Biochemist: The target is a bacterial DUF1844 domain-containing protein: MSKKGDGFTMEEEGKQKLSTREAMPKIDFSSFILSLYSSGLVQLGKVEEPSTGKKSVNLDLAQHSIDMIAMLEEKTCGNLTSDEENLLKTLLSELRLAYVEARA

The starting nanobody, numbered sequentially rather than by an antibody scheme, is: EVQLVESGGGLVQPGGSLTLSCAASGFTRRLVIMAWYRQAPGKKRELVAGIIEERLKIYMDSVKGRFTISRDNAKNSVYLQMNSLRAEDTAVYYCATDQWRGGGGGYQFYIDLWGQGTLVTVSS

Predicted starting complex, target first:
């Protein structure tokens, strides 16, 4: 019969282990870079910081967020789906534009 | 209590149209990211469209030009207008948004709040 990988199949060892593996969150690159982008917008004062309700600018943190997304682009070159690549490039470009706006 | 409720799914013929709605309730903070994901049988959940603030709309390539995302901040709602539907668009569609994980600096948004989904079936 077919193999299902690394211990994938439910065994009769105990009923409790059945739910945790299949309930684990799915990995989603697009959701991850959207989160980085959104954090960058808060750091650039484009979005209110939710706990305070105020806008403020931290250019050092914003540059760090930009650098992180740019590093991801480099490290994932050739390994992204078309949709993931297009999203990453769009978010990076938009965040860089927002950075320039915040310096003004 | 925070909730996302999707509606508007159903059975539609190829070439038809549907509008999905997602109502967000119980939030005391502004939602930065609102997005639609879908999951077809046997496939991974995938991002279909997203709207970040009123600043940026994004779409997966296969739906670009056919689907339009929009939001109504007064109602905390997001919509997905789906036109020119194809059999490959058949899936459970989920509304999703970010949750703020704390105050201060660092990376504090995660897209980890999801609705229960609404089924869209495109069939002759």
């Amino acid at each position: 019969m077919s193999k299902k990988g690394d211990g994938f199949t439910m065994e009769e060892e105990g009923k409790q282990k059945l739910s945790t593996r299949e309930a684990m969150p799915k990995i989603d690159f697009s959701s991850f870079i959207l989160s980085l982008y959104s954090s960058g917008l808060v750091q650039l004062g484009k979005v209110e910081e939710p706990s305070t309700g105020k806008k403020s600018v931290n250019l050092d943190l914003a540059q760090h967020s930009i650098d992180m997304i740019a590093m991801l682009e480099e490290k994932t070159c050739g390994n992204l789906t078309s949709d993931e690549e297009n999203l990453l490039k769009t978010l990076l470009s938009e965040l860089r534009l927002a950075y320039v706006e915040a310096r003004a | 209590e925070v909730q996302l409720v999707e509606s508007g799914g159903g059975l539609v013929q190829p070439g038809g149209s549907l509008t999905l709605s997602c109502a967000a309730s119980g939030f005391t903070r502004r939602l930065v990211i609102m997005a639609w994901y879908r999951q077809a049988p046997g496939k991974k959940r995938e991002l279909v469209a997203g709207i970040i603030e009123e600043r940026l709309k994004i779409y997966m390539d296969s739906v670009k030009g056919r689907f339009t995302i929009s939001r109504d901040n007064a109602k905390n709602s997001v919509y997905l207008q789906m036109n020119s539907l194809r059999a490959e668009d058949t899936a459970v569609y989920y509304c999703a948004t970010d949750q703020w994980r704390g105050g201060g600096g660092g990376y504090q948004f995660y897209i980890d709040l999801w609705g229960q989904g609404t089924l869209v079936t495109v069939s002759s």

Where does it sit?

Structural biologist: Against the target's helices, around Leu34, Ser38 and Leu87, and the loop carrying Val47 and Pro50. All three binder CDR loops make contact, as does some framework. Every structure and change in binding here is computed, not measured.

Biochemist: Does putting isoleucine in place of the binder's Arg29 and alanine in place of Gly103 cost any binding?

Structural biologist: No, predicted binding holds. Position 29 lets go of target Pro50, and 103 still has no stable partner. The pose shifts, moving binder Phe109 from target Ser35, Ser38 and Ser39 toward Phe32 and Leu36. The starting design remains the current lead.

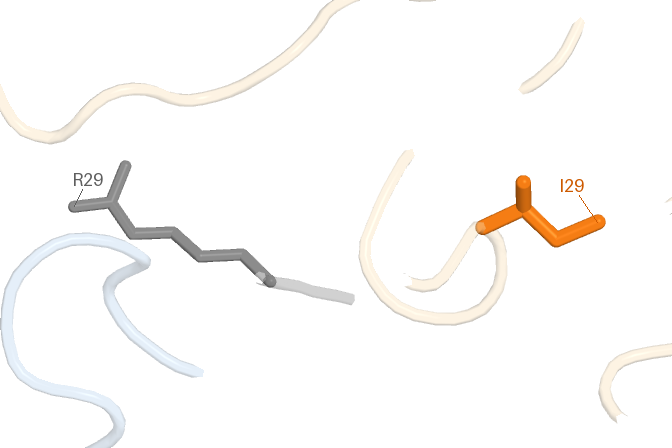
Isoleucine in place of Arg29, old binder overlaid on the new pose, with old side chains gray, new ones orange and target residues, when near enough to draw, blue. The close-ups each come from a single predicted structure, whose polar contacts are dashed; some don't hold up in repeat predictions, and the text doesn't count them.

Biochemist: Does binding get worse or better with serine in place of Arg55 and tyrosine in place of Gly103?

Structural biologist: Most likely neither, so neither is kept. Serine removes a positive charge beside target Lys46, but neither new residue finds a lasting contact. The shifted pose trades contacts elsewhere.

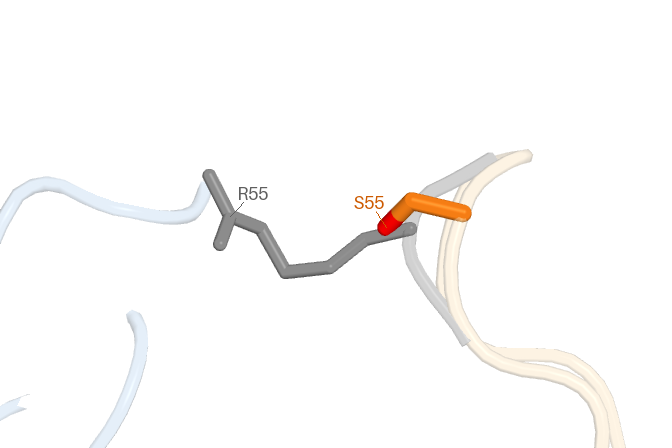
Serine in place of Arg55, old binder overlaid on the new pose.

Biochemist: Comment on asparagine in place of Arg29, threonine in place of Ile33, tyrosine in place of Trp100 and histidine in place of Ile111.

Structural biologist: Together they neither favour nor disfavour predicted binding, and are dropped. Asn29 and Tyr100 still meet target Pro50. Thr33 adds a hydrogen bond to target Ser38, perhaps offsetting position 111's lost packing against target Ser31 and Leu34.

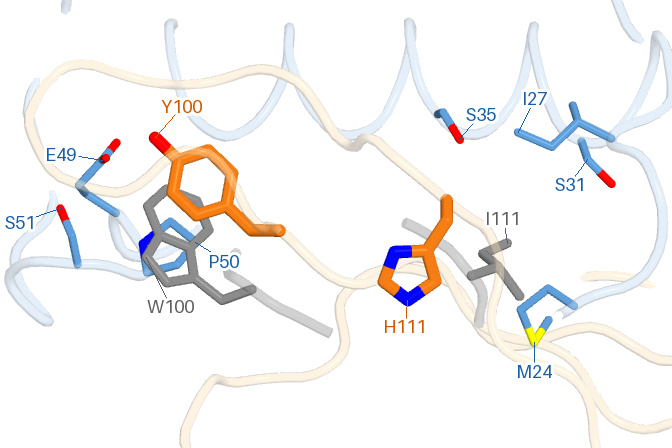
Tyrosine and histidine in place of Trp100 and Ile111, with target Ile27, Ser31 and Pro50.

Biochemist: Would alanine in place of Arg29 and isoleucine in place of Leu56 damage the interface?

Structural biologist: No, binding likely holds. Ala29 loses target Pro50, which binder Val32 picks up as the pose shifts. Position 56 leaves target Thr90 and Glu94 and only grazes Tyr37, Leu41 and Val47. The lead stands.

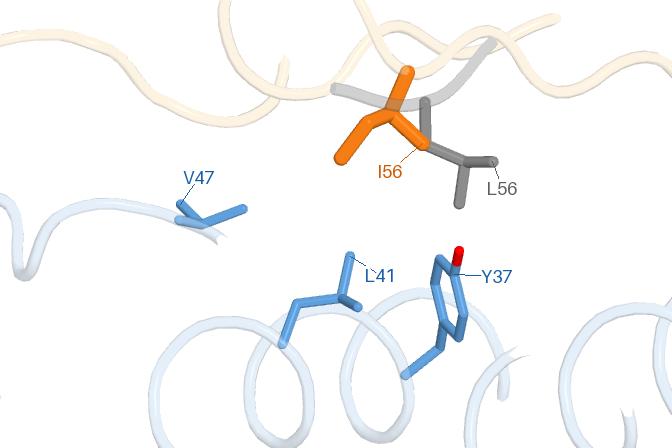
Isoleucine in place of Leu56, poses overlaid, with target Tyr37, Leu41 and Val47.

Biochemist: What are phenylalanine in place of Arg29 and lysine in place of Gly102 likely to do?

Structural biologist: Likely nothing, so we keep neither. The ring rests on target Pro50 as arginine did, and Lys102 finds no partner. Position 29 seems tolerant.

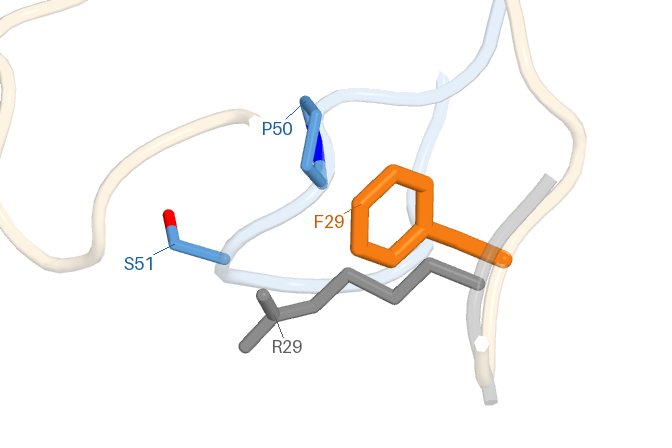
Phenylalanine in place of Arg29, with target Pro50 and Ser51.

Biochemist: Weaker or stronger: leucine in place of Gly106 and glycine in place of Gln108?

Structural biologist: Stronger, by prediction, and this becomes the current lead. Leu106 trades a backbone hydrogen bond to target Gln43 for packing against His64 and Met68. Gly108 keeps the backbone bond to target Ser39, which needs no side chain, and binder Arg55 gains a salt bridge to target Glu101. Burying leucine may help, but the substitutions aren't separated.

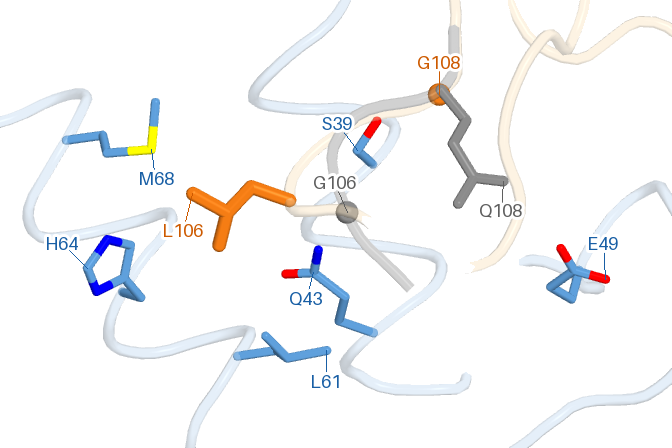
Leucine and glycine in place of Gly106 and Gln108, with target Ser39, His64 and Met68.

Biochemist: Do isoleucine in place of Val32 and glycine in place of Glu53 cost us anything?

Structural biologist: Yes, predicted binding drops, and the lead stays. Ile32 still touches target Val47, but Gly53 doesn't, and binder Arg55 loses its salt bridge. Glycine may remove support and loosen CDR2.

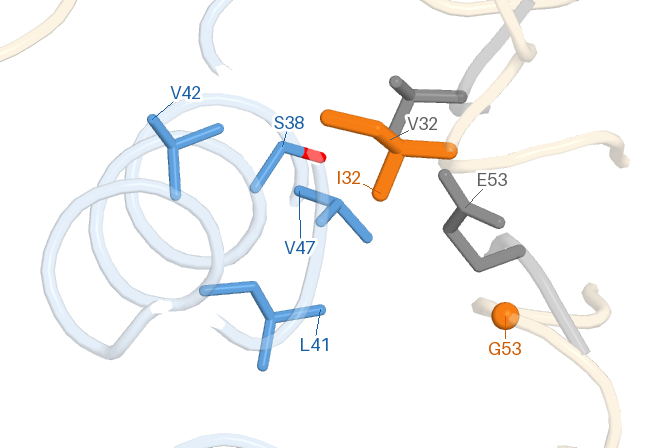
Isoleucine and glycine in place of Val32 and Glu53, with target Leu41 and Val47.

Biochemist: Is binding worse or better with leucine in place of Gly108 and tyrosine in place of Phe109?

Structural biologist: Worse, most likely, so both go. Leu108 reaches target Leu36 but loses the bond to Ser39. Tyr109 keeps target Ser38 but gives up packing on Ser35, Ser39, Val42 and Pro50. Either the hydroxyl or its bulkier neighbour may displace the ring.

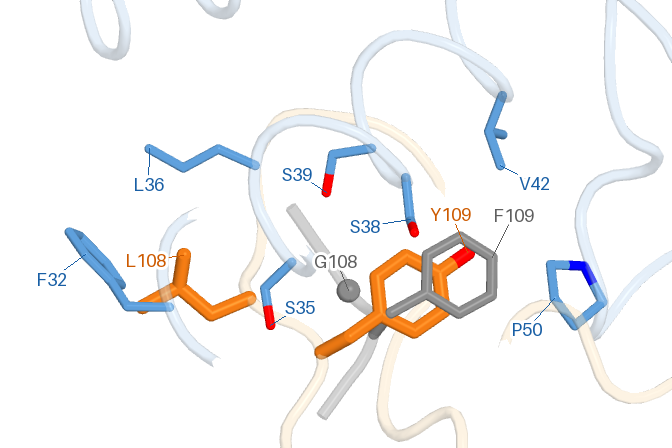
Leucine and tyrosine in place of Gly108 and Phe109, with target Leu36, Ser38 and Val42.

Biochemist: Comment on tyrosine in place of Arg29, leucine in place of Glu53, and phenylalanine in place of both Ile33 and Ile111.

Structural biologist: The set disfavours predicted binding and is discarded. Positions 29, 53 and 111 keep their partners. Position 33 moves from target Ser38 to Leu34, which binder Ile52 loses. Two new rings may crowd that leucine.

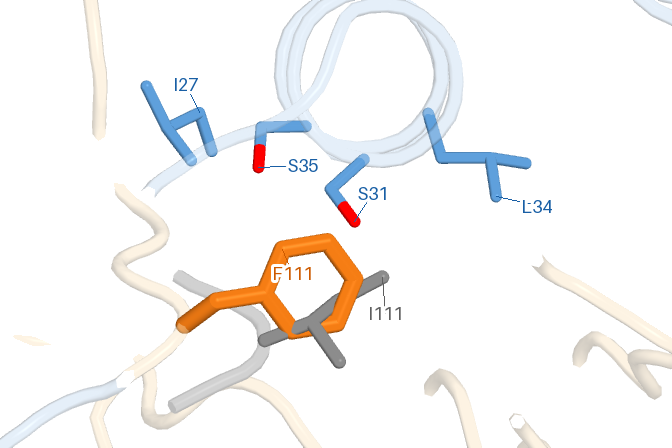
Phenylalanine in place of Ile111, with target Ser31, Leu34 and Ser35.

Biochemist: Would tyrosine in place of Arg29 and leucine in place of Ile111 damage the interface?

Structural biologist: No, binding likely holds, leaving the lead unchanged. The similarly sized Leu111 preserves packing on target Ser31 and Leu34, and gains a backbone hydrogen bond to Ser35 while binder Phe109 loses one.

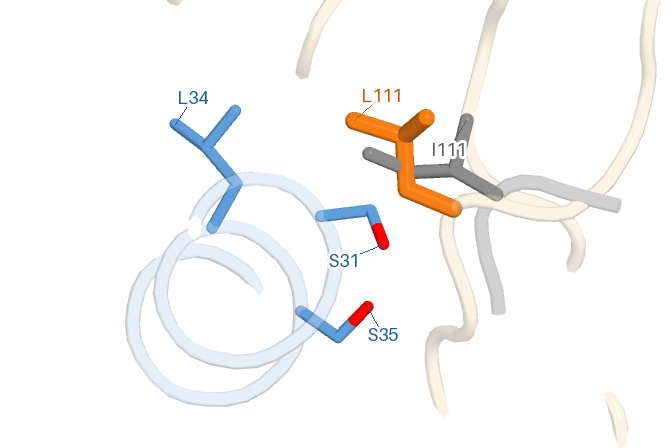
Leucine in place of Ile111, with target Ser31, Leu34 and Ser35.

Biochemist: What should phenylalanine in place of Trp100, tyrosine in place of Arg101, histidine in place of Phe109 and glutamine in place of Ile111 do to binding?

Structural biologist: Likely diminish it, so none is kept. The pose shifts, Phe100 leaves target Glu49 and Pro50, and His109 and Gln111 disengage, although Tyr101 reaches target Pro50. The more polar residues plausibly undo CDR3's hydrophobic packing.

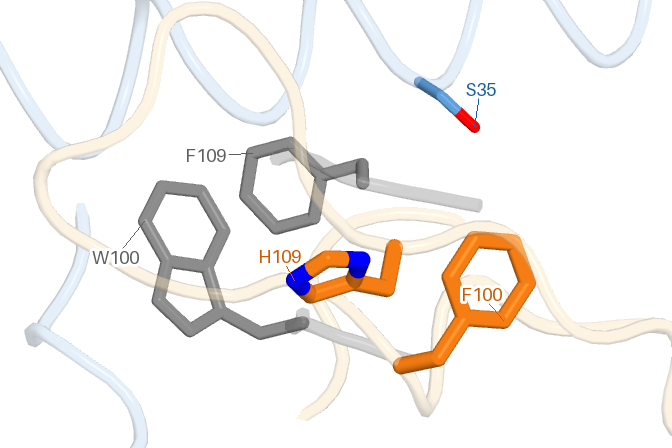
Phenylalanine and histidine in place of Trp100 and Phe109, poses overlaid, with target Ser35.

Biochemist: Weaker or stronger: leucine in place of Glu53 and aspartate in place of Glu54?

Structural biologist: Neither, as modelled, and the lead stands. Leu53 lies against target Val47 as glutamate did, suggesting the charge is dispensable. Position 54 stays unengaged.

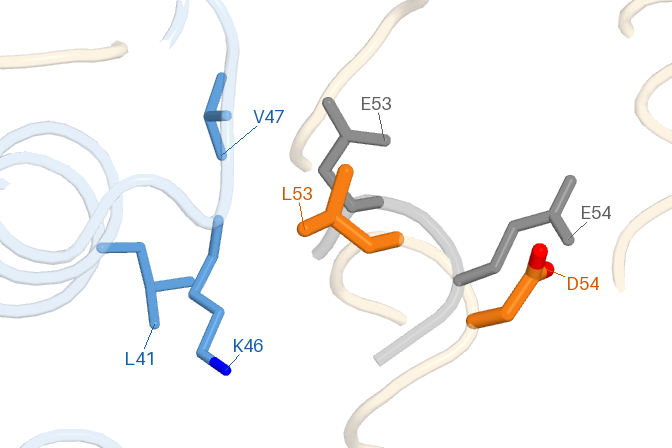
Leucine and aspartate in place of Glu53 and Glu54, with target Leu41, Lys46 and Val47.

Biochemist: Is there a cost to glycine in place of Arg30, proline in place of Val32, leucine in place of Glu53 and isoleucine in place of Leu106?

Structural biologist: Yes, computed binding falls, so all are dropped. Position 30 stays free, and Pro32 and Leu53 retain target Val47. Ile106 keeps target Met68 and bonds to Ser39 but loses His64. Binder Ile52, Arg55 and Leu56 all lose packing, suggesting CDR2 is unseated.

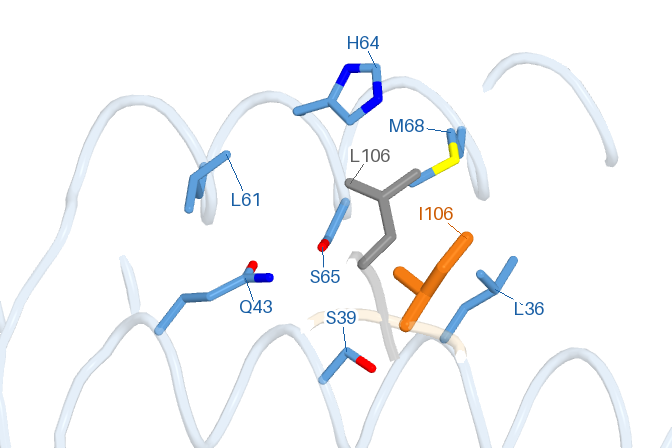
Isoleucine in place of Leu106, with target Ser39, His64 and Met68.

Biochemist: Is binding worse or better with just proline in place of Val32 and leucine in place of Glu53?

Structural biologist: Worse, most likely; the lead stays. Pro32 keeps target Val47, but the pose shifts, Leu53 only skims the surface, and the same CDR2 packing disappears. Since Leu53 was tolerated beside Asp54, proline's constrained backbone is the likelier cause.

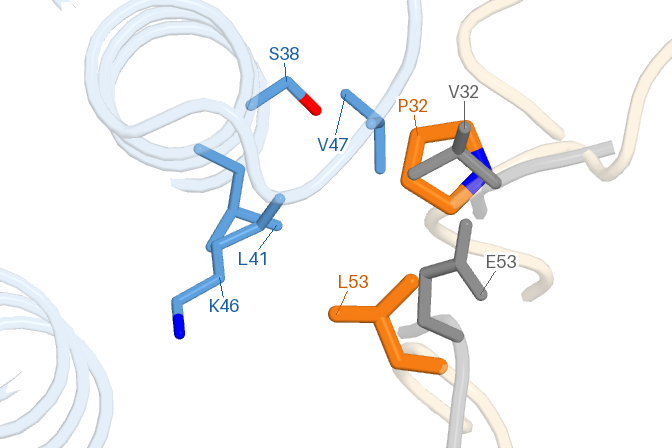
Proline and leucine in place of Val32 and Glu53, with target Leu41 and Val47.

Biochemist: Comment on tyrosine in place of Arg55, asparagine in place of Gly103, aspartate in place of Gly105 and threonine in place of Leu106.

Structural biologist: Predicted binding is about the same, and none carries forward. Tyr55 gives up the salt bridge to target Glu101 but lies against Leu41 and Lys46 without charge repulsion. Asn103 and Asp105 make only glancing contacts. Thr106 loses target His64 and Met68, so that packing is either dispensable or compensated for.

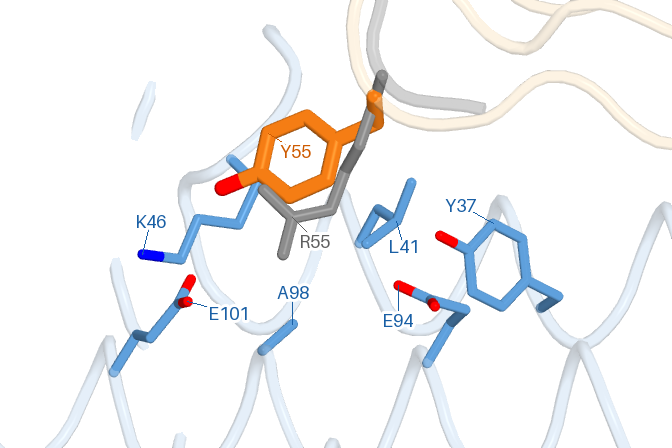
Tyrosine in place of Arg55, with target Leu41, Lys46 and Glu101.

Biochemist: Would tyrosine in place of Arg101, isoleucine in place of Gly103, phenylalanine in place of Tyr110 and leucine in place of Ile111 damage the interface?

Structural biologist: No, they likely benefit binding, and this becomes the current lead. Where Tyr110 brushed target Ser35, Phe110 settles against target Ile27, a good nonpolar match. Leu111 keeps target Ser31, while Tyr101 and Ile103 have no stable partners. Binder Tyr107 gains a backbone hydrogen bond to target Ser39. This round can't credit any single substitution.

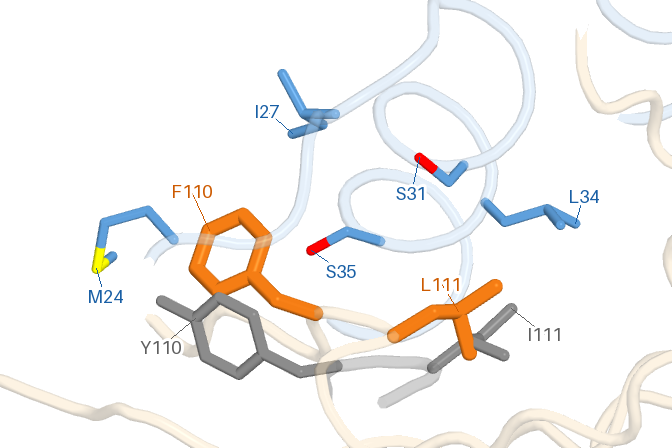
Phenylalanine and leucine in place of Tyr110 and Ile111, with target Ile27, Ser31 and Ser35.

Biochemist: What are proline in place of Leu31 and aspartate in place of Gly102 likely to do to binding?

Structural biologist: Likely enhance it, so both join the current lead. Neither position held the target before, and now Asp102 merely grazes target Lys3. Charge attraction or altered loop shape might contribute, but the contacts don't explain the gain.

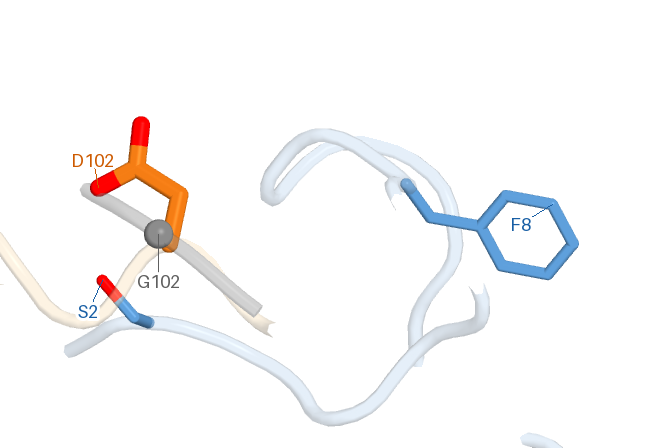
Aspartate in place of Gly102, with target Ser2 and Phe8.

Biochemist: Which design is best overall?

Structural biologist: The one carrying Pro31, Tyr101, Asp102, Ile103, Leu106, Gly108, Phe110 and Leu111, predicted to bind far better than the start: EVQLVESGGGLVQPGGSLTLSCAASGFTRRPVIMAWYRQAPGKKRELVAGIIEERLKIYMDSVKGRFTISRDNAKNSVYLQMNSLRAEDTAVYYCATDQWYDIGGLYGFFLDLWGQGTLVTVSS

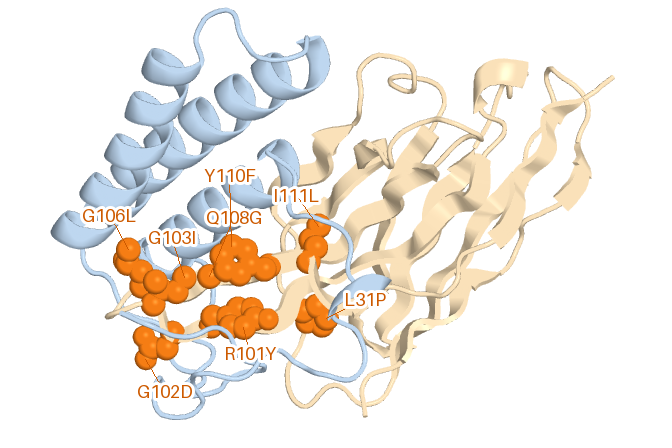
The final complex, target pale blue and binder pale orange, with changed side chains as orange spheres.

Biochemist: What does this target want from a binder?

Structural biologist: The predictions favour an aromatic, hydrophobic CDR3. Binder Trp100, Tyr107 and Phe109 gather around target Pro50, with backbone hydrogen bonds to target Ser35 and Ser39. Binder Phe110 ends up against target Ser35, and an aliphatic residue at 111 covers target Ser31.

They also favour keeping aliphatic side chains at binder 33, 52, 56 and 58 against target Leu34, Tyr37 and Leu87, and a side chain at binder 53 that reaches target Val47. Binder Arg55 and Asp61 supply polar contacts, while 29 is permissive.

They argue against proline at binder 32, glycine at 53, paired rings at 33 and 111, and more polar rings at 109, though each warning comes from combined substitutions.